Ranking substitutions in an antibody against a core-binding domain protein

The target was a core-binding (CB) domain-containing protein from Rhizobiaceae, or possibly one domain of it: MTLGELADRYRLELQDESVGVRKSWEEMFRYTFRHYSAETELNSFDLDALSDRMLSADMNPRIVEGYTKRWLDLLEWARST

The starting binder was an antibody Fv with heavy and light variable domains: VH: QVQLQESGPGLVKPSETLSLTCTVSGFSVGFGHHHWVRQAPGKGLEWLGVIYAYGTISYNTPFTSRLTISVDTSKNQFSLKLSSVTAADTAVYYCARVTEDEPPHWGQGTLVTVSS VL: EIVLTQSPDFQSVTPKEKVTITCRASQSVSKYLHWYQQKPDQSPKLLIKHPSELVSGIPSRFSGSGSGTDFTLTINSLEAEDAATYYCQQNADNSRTFGQGTKLEIK

Modelled complex:
Amino acid sequence: MTLGELADRYRLELQDESVGVRKSWEEMFRYTFRHYSAETELNSFDLDALSDRMLSADMNPRIVEGYTKRWLDLLEWARST
Amino acid sequence: QVQLQESGPGLVKPSETLSLTCTVSGFSVGFGHHHWVRQAPGKGLEWLGVIYAYGTISYNTPFTSRLTISVDTSKNQFSLKLSSVTAADTAVYYCARVTEDEPPHWGQGTLVTVSS
Amino acid sequence: EIVLTQSPDFQSVTPKEKVTITCRASQSVSKYLHWYQQKPDQSPKLLIKHPSELVSGIPSRFSGSGSGTDFTLTINSLEAEDAATYYCQQNADNSRTFGQGTKLEIK
């Protein structure tokens, strides 16, 4: 399964969420796909490298932590389904 | 080569809205985190806020009620509006672009004076 | 809310000497501390981030150290072009506070 396929599946799960929640997830996906192809396999996705990129761009550490946690939850969701 | 250029009125009357635009050339405004920083004459630097490449906006706490940062991708620009200005808002205003791949790029700064 | 206090406010220095500038935070900023250089009538320039990572293109005579609340910028062999104001800046919270600045002049 690829990152793009995972994101598309999870967008379906988000349809019942508030506009703010959906926007927040789309912002994370937009950032991620600027640096990783949608064709990237889940097992080759380096979340630590993404975190380091965010910090190198002087992003707020709380935002970085939030995105890291969301990706961890999403990857766990993908494993359970 | 990436370049940033601040533009806008150099003089603003008290109680009015300060409005500035930063034009980005050599790179898409959608690729980078875009900051506003100011410096009152003879004083230190003060961070105002950022609009991140993915759309999130963060403001420095004292400015949350007066400050709006926005982006116009069609013009490759991002903007600052600061409402209800006073003489304390007189400063050189800088725009900056931060990415993970390069050192930050800064505009040259533009002086905005708030005076009657 | 996080106040950064630099020391000294001003220092007149001799070329080729070692210069040390300190930055103290009112509460922990972990490693989210950066150093900027600003020359007269110029925009700020990032020197060091996180507080020991030298930015690409910055001379190796600049170095940084510290964590938590106490940070140091060092210029090992001062050159005339290093006459500037130096600022520490934290990114641990949304205030993104700068220190008050340290002005270095050449004797």

The site on the target comprised helical residues E27, R30, Y31, R34 and H35, further helical residues between R53 and Y67, and a short loop of D58, M59 and N60. Numbering runs sequentially along each chain, without an antibody scheme. All structures and binding outcomes here were predicted by computer, and none was measured in an experiment. Each variant was compared with the reference, meaning the best design up to that point.

The first substitution, T to L at position 56 in heavy CDR2, was predicted to be strongly beneficial. The starting antibody could not be placed reliably on the target, whereas this variant settled with heavy L56 against target I63. Leucine is longer and more hydrophobic than threonine, which probably suited that nonpolar neighbour. This variant became the reference.

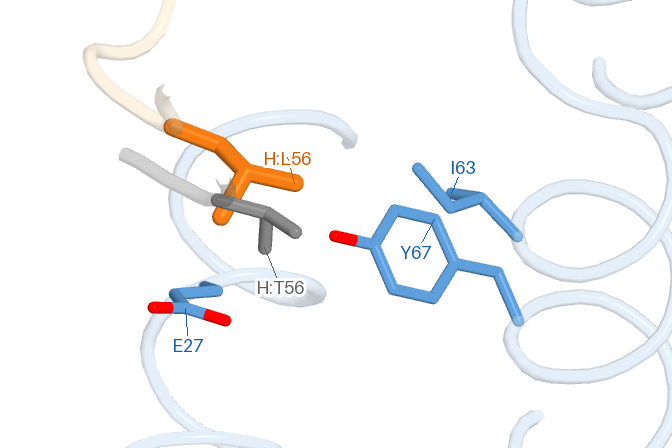
Heavy T to L at position 56, with the old side chain in gray, the new one in orange, and target E27, I63 and Y67 in blue. Dashes in these pictures mark polar contacts in a single prediction; some don't hold up in repeat predictions, and the text doesn't count them.

Changing Y to R at position 52, also in heavy CDR2, was expected to hurt badly. The tyrosine had rested against target M59 and I63 and hydrogen bonded to the N60 backbone. With arginine, no dependable binding mode emerged, suggesting that a flexible, charged side chain fitted this largely nonpolar spot poorly.

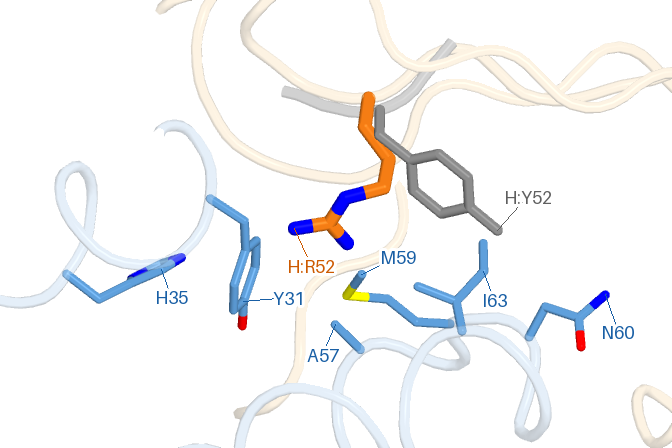
Heavy Y to R at position 52, overlaid on the reference pose, with target Y31, H35, A57, M59, N60 and I63.

For E to S at position 100 in heavy CDR3, the predicted effect was strongly negative. The glutamate had lain along target R53, S56 and A57, forming a salt bridge with R53. Serine has neither its charge nor its reach, which may explain why the antibody's placement became uncertain.

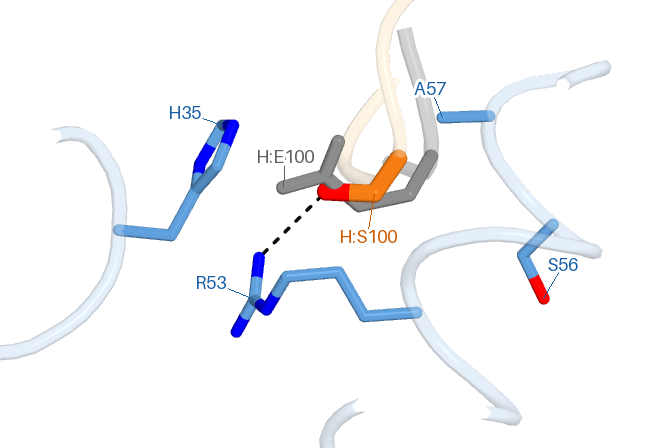
Heavy E to S at position 100, with target H35, R53, S56 and A57.

Next door, T to L at heavy position 99 was predicted to be deleterious. Threonine had grazed target S56 and A57, and leucine grazed only S56. Elsewhere, light N91 lost its hydrogen bond to the target M59 backbone, so the added bulk may have disturbed the interface indirectly.

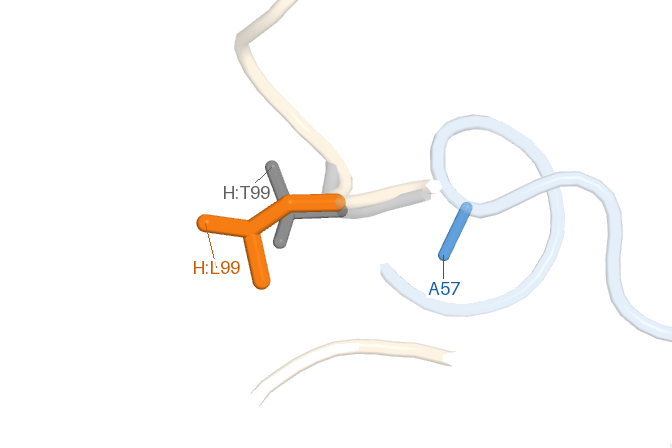
Heavy T to L at position 99, beside target A57.

In light CDR3, N to D at position 91 had a large negative predicted effect. The asparagine had hydrogen bonded to the target D58 side chain and the backbone of D58 and M59, but the variant gave no reliable complex. Aspartate lacks the amide's hydrogen bond donor, and its charge probably repelled D58.

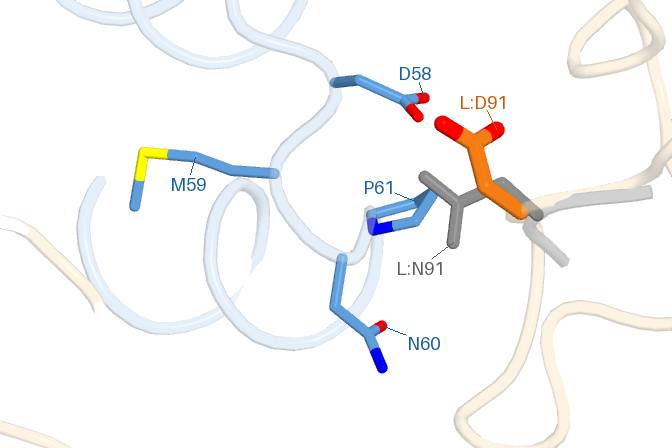
Light N to D at position 91, overlaid on the reference pose, with target D58, M59, N60 and P61.

Substituting E to P at heavy position 100 was predicted to be highly deleterious. The antibody no longer docked convincingly. Like serine, proline cannot form the salt bridge to target R53, a likely shared cause, and its ring may also have constrained the loop.

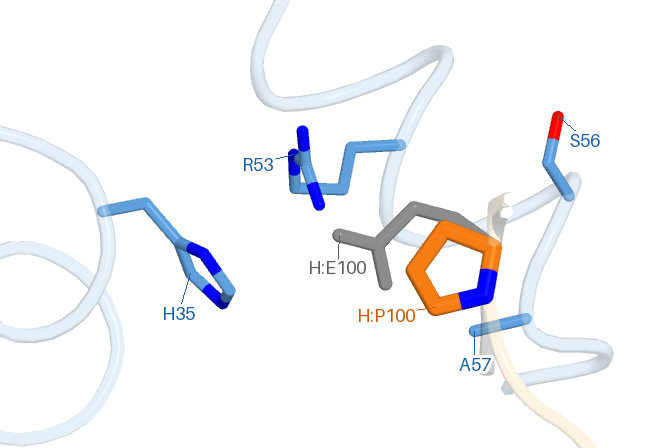
Heavy E to P at position 100, with target H35, R53, S56 and A57.

The variant with V to H at position 98 in heavy CDR3 had a negative predicted effect. Valine had sat against target A57, while histidine instead contacted D58 and hydrogen bonded to it. The new bond apparently did not make up for losing a compact, nonpolar fit.

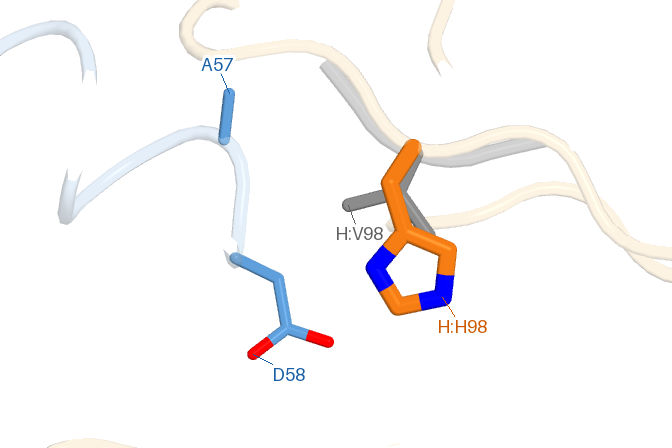
Heavy V to H at position 98, with target A57 and D58.

Y to F at heavy position 52 was expected to hurt severely. Phenylalanine kept the ring that had met target M59 and I63, yet the binding mode became uncertain. Since only the hydroxyl was removed, its hydrogen bond to the target N60 backbone was probably important.

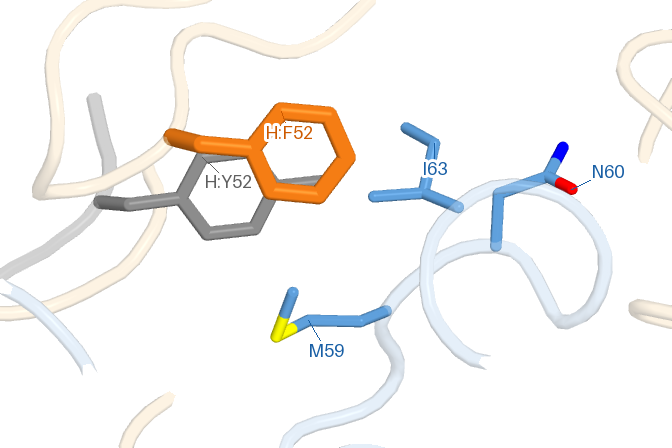
Heavy Y to F at position 52, with target M59, N60 and I63.

In heavy CDR1, F to D at position 31 was expected to help. Both side chains only brushed target R34, so the contacts alone did not explain the gain. A negative charge near that arginine plausibly suited the surface better than a hydrophobic ring. The variant, carrying heavy D31 and L56, became the reference.

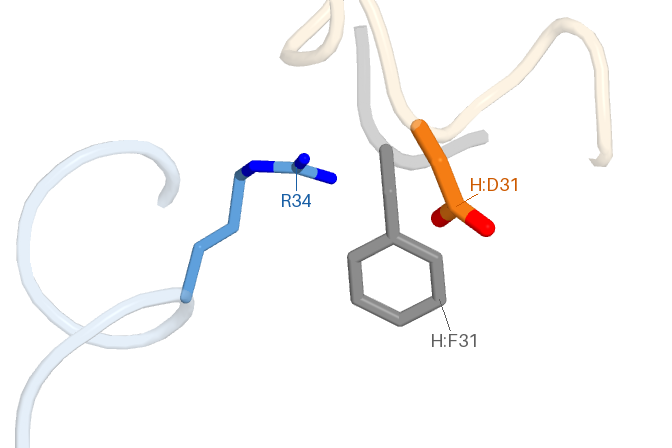
Heavy F to D at position 31, beside target R34.

The predicted effect of R to V at position 96 in light CDR3 was sharply negative. Arginine had held target D58 through both a salt bridge and a hydrogen bond to its backbone. A valine side chain can supply neither, and the variant found no well-defined position on the target.

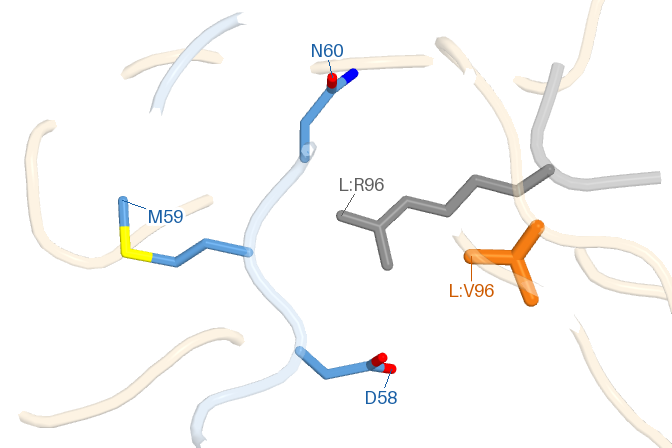
Light R to V at position 96, with target D58, M59 and N60.

R to S at light position 96 was predicted to be deleterious. Serine made no lasting contact in place of the bonds to target D58, and light H50 left target L55. However, light H34 now met target D58, while light D93 gained a backbone hydrogen bond to target N60 and a salt bridge with R62. These additions may explain why the penalty was milder than with valine.

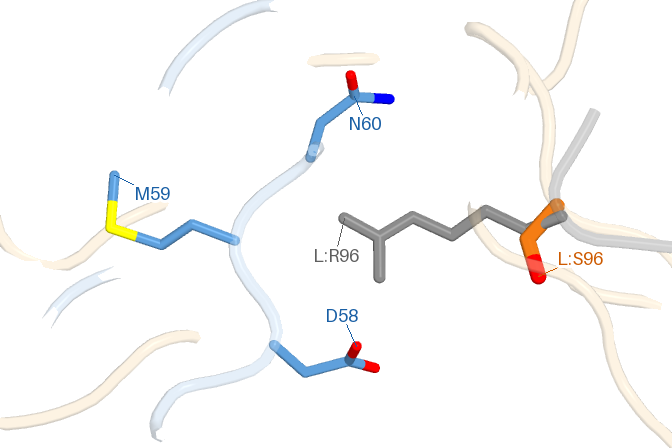
Light R to S at position 96, with target D58, M59 and N60.

Back in heavy CDR2, Y to G at position 54 was predicted to be beneficial. Tyrosine had touched target E27, R30, Y31, M59 and Y67, hydrogen bonding to Y67 and, through its backbone, to R30. Glycine kept only the backbone bond, and light H50 lost contact with target L55. In exchange, heavy H33 closed onto target Y31 and A57, and heavy A53 onto Y31. Despite its many contacts, the ring may have been holding its neighbours away from the surface. Heavy G54 joined D31 and L56 in the reference.

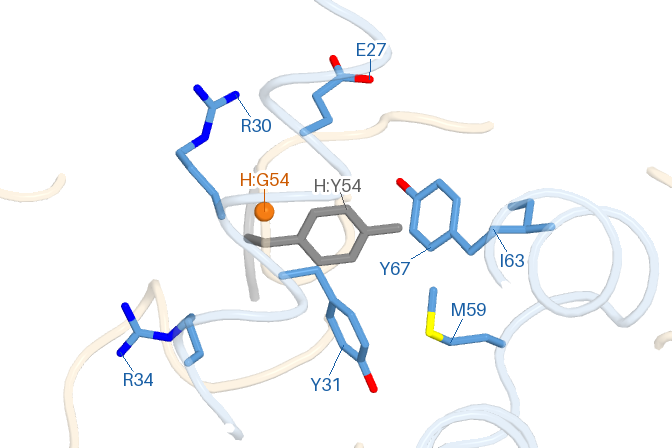
Heavy Y to G at position 54, with target E27, R30, Y31, R34, M59, I63 and Y67.

G to R at heavy position 54 was expected to hurt greatly. Where glycine had bonded through its backbone to target R30, arginine left no trustworthy arrangement. It restored bulk and brought a positive charge near R30, both plausible obstacles to a close approach.

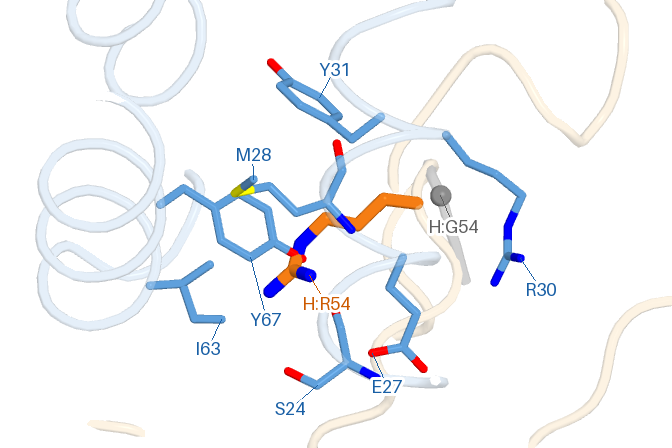
Heavy G to R at position 54, overlaid on the reference pose, with nearby target residues including E27, R30, Y31 and Y67.

N to S at position 94 in light CDR3 was predicted to be neutral. Asparagine had made no persistent contact, and serine only skimmed target N60 and R62, consistent with a peripheral position. The reference kept its asparagine.

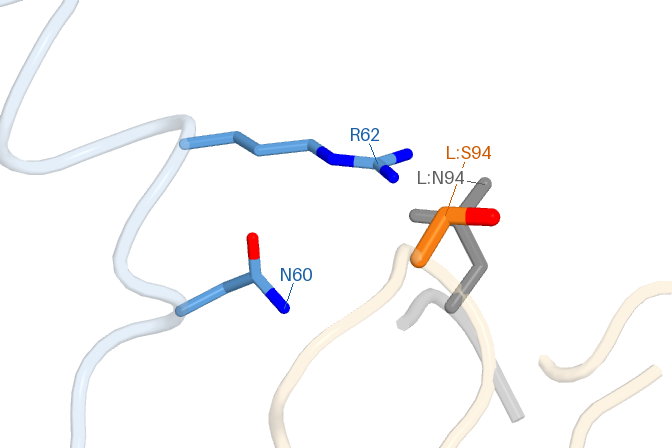
Light N to S at position 94, with target N60 and R62.

With Y to N at heavy position 52, the predicted effect was negative. Asparagine still touched target I63, but gave up the M59 contact and hydrogen bonded to Y67 instead of the N60 backbone. The antibody shifted, bringing heavy V50, A53 and L56 against target N60, E27 and S24, respectively. Heavy G30 lost its backbone hydrogen bond to target R34, heavy D31 lost the salt bridge it had by then formed with R34, and heavy H33 left target Y31. An uncharged hydrogen bonding group may have softened the loss relative to phenylalanine or arginine, without matching tyrosine's reach.

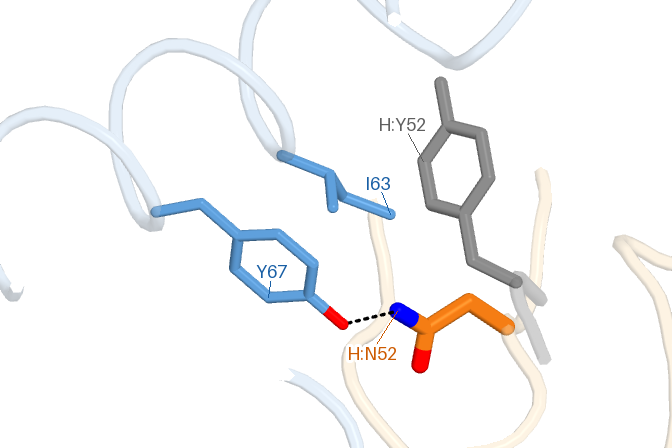
Heavy Y to N at position 52, with the reference overlaid on the variant's pose beside target I63 and Y67.

The best design overall carried three heavy chain substitutions: F to D at position 31, Y to G at position 54 and T to L at position 56. Their combined predicted effect was strongly positive relative to the start, and the interface was modelled with confidence.

Its sequences were: VH: QVQLQESGPGLVKPSETLSLTCTVSGFSVGDGHHHWVRQAPGKGLEWLGVIYAGGLISYNTPFTSRLTISVDTSKNQFSLKLSSVTAADTAVYYCARVTEDEPPHWGQGTLVTVSS VL: EIVLTQSPDFQSVTPKEKVTITCRASQSVSKYLHWYQQKPDQSPKLLIKHPSELVSGIPSRFSGSGSGTDFTLTINSLEAEDAATYYCQQNADNSRTFGQGTKLEIK

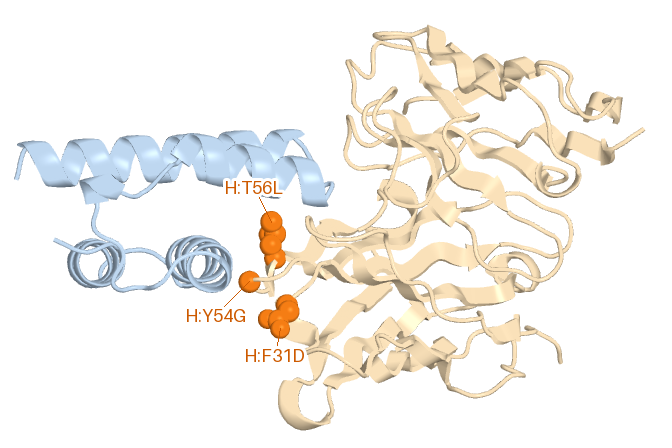
The final complex, with the target in pale blue, the antibody in pale orange, and side chains that differ from the start as orange spheres.

The predictions favored a binder that gripped the target's D58 to N60 loop with specific polar groups: a positive charge at light R96, a neutral amide at light N91 and a hydroxyl-bearing ring at heavy Y52. Light H34 and D93 also engaged this loop, and light Y32 and K49 met target P61 and S56, although none of these four was varied. On the helices, acidic side chains were preferred opposite arginines, with heavy E100 pairing with target R53 and also bonding to H35, and heavy D31 pairing with target R34.

For shape, the predictions favored leucine at heavy 56 against target I63 and E27, compact valine at heavy 98 against target A57, and glycine at heavy 54, which appeared to let heavy H33 and A53 reach target Y31. They disfavored bulky side chains at heavy 54, 98 and 99, like charges facing target D58 or R30, replacement of heavy Y52, and loss of the salt bridges to target R53 and D58.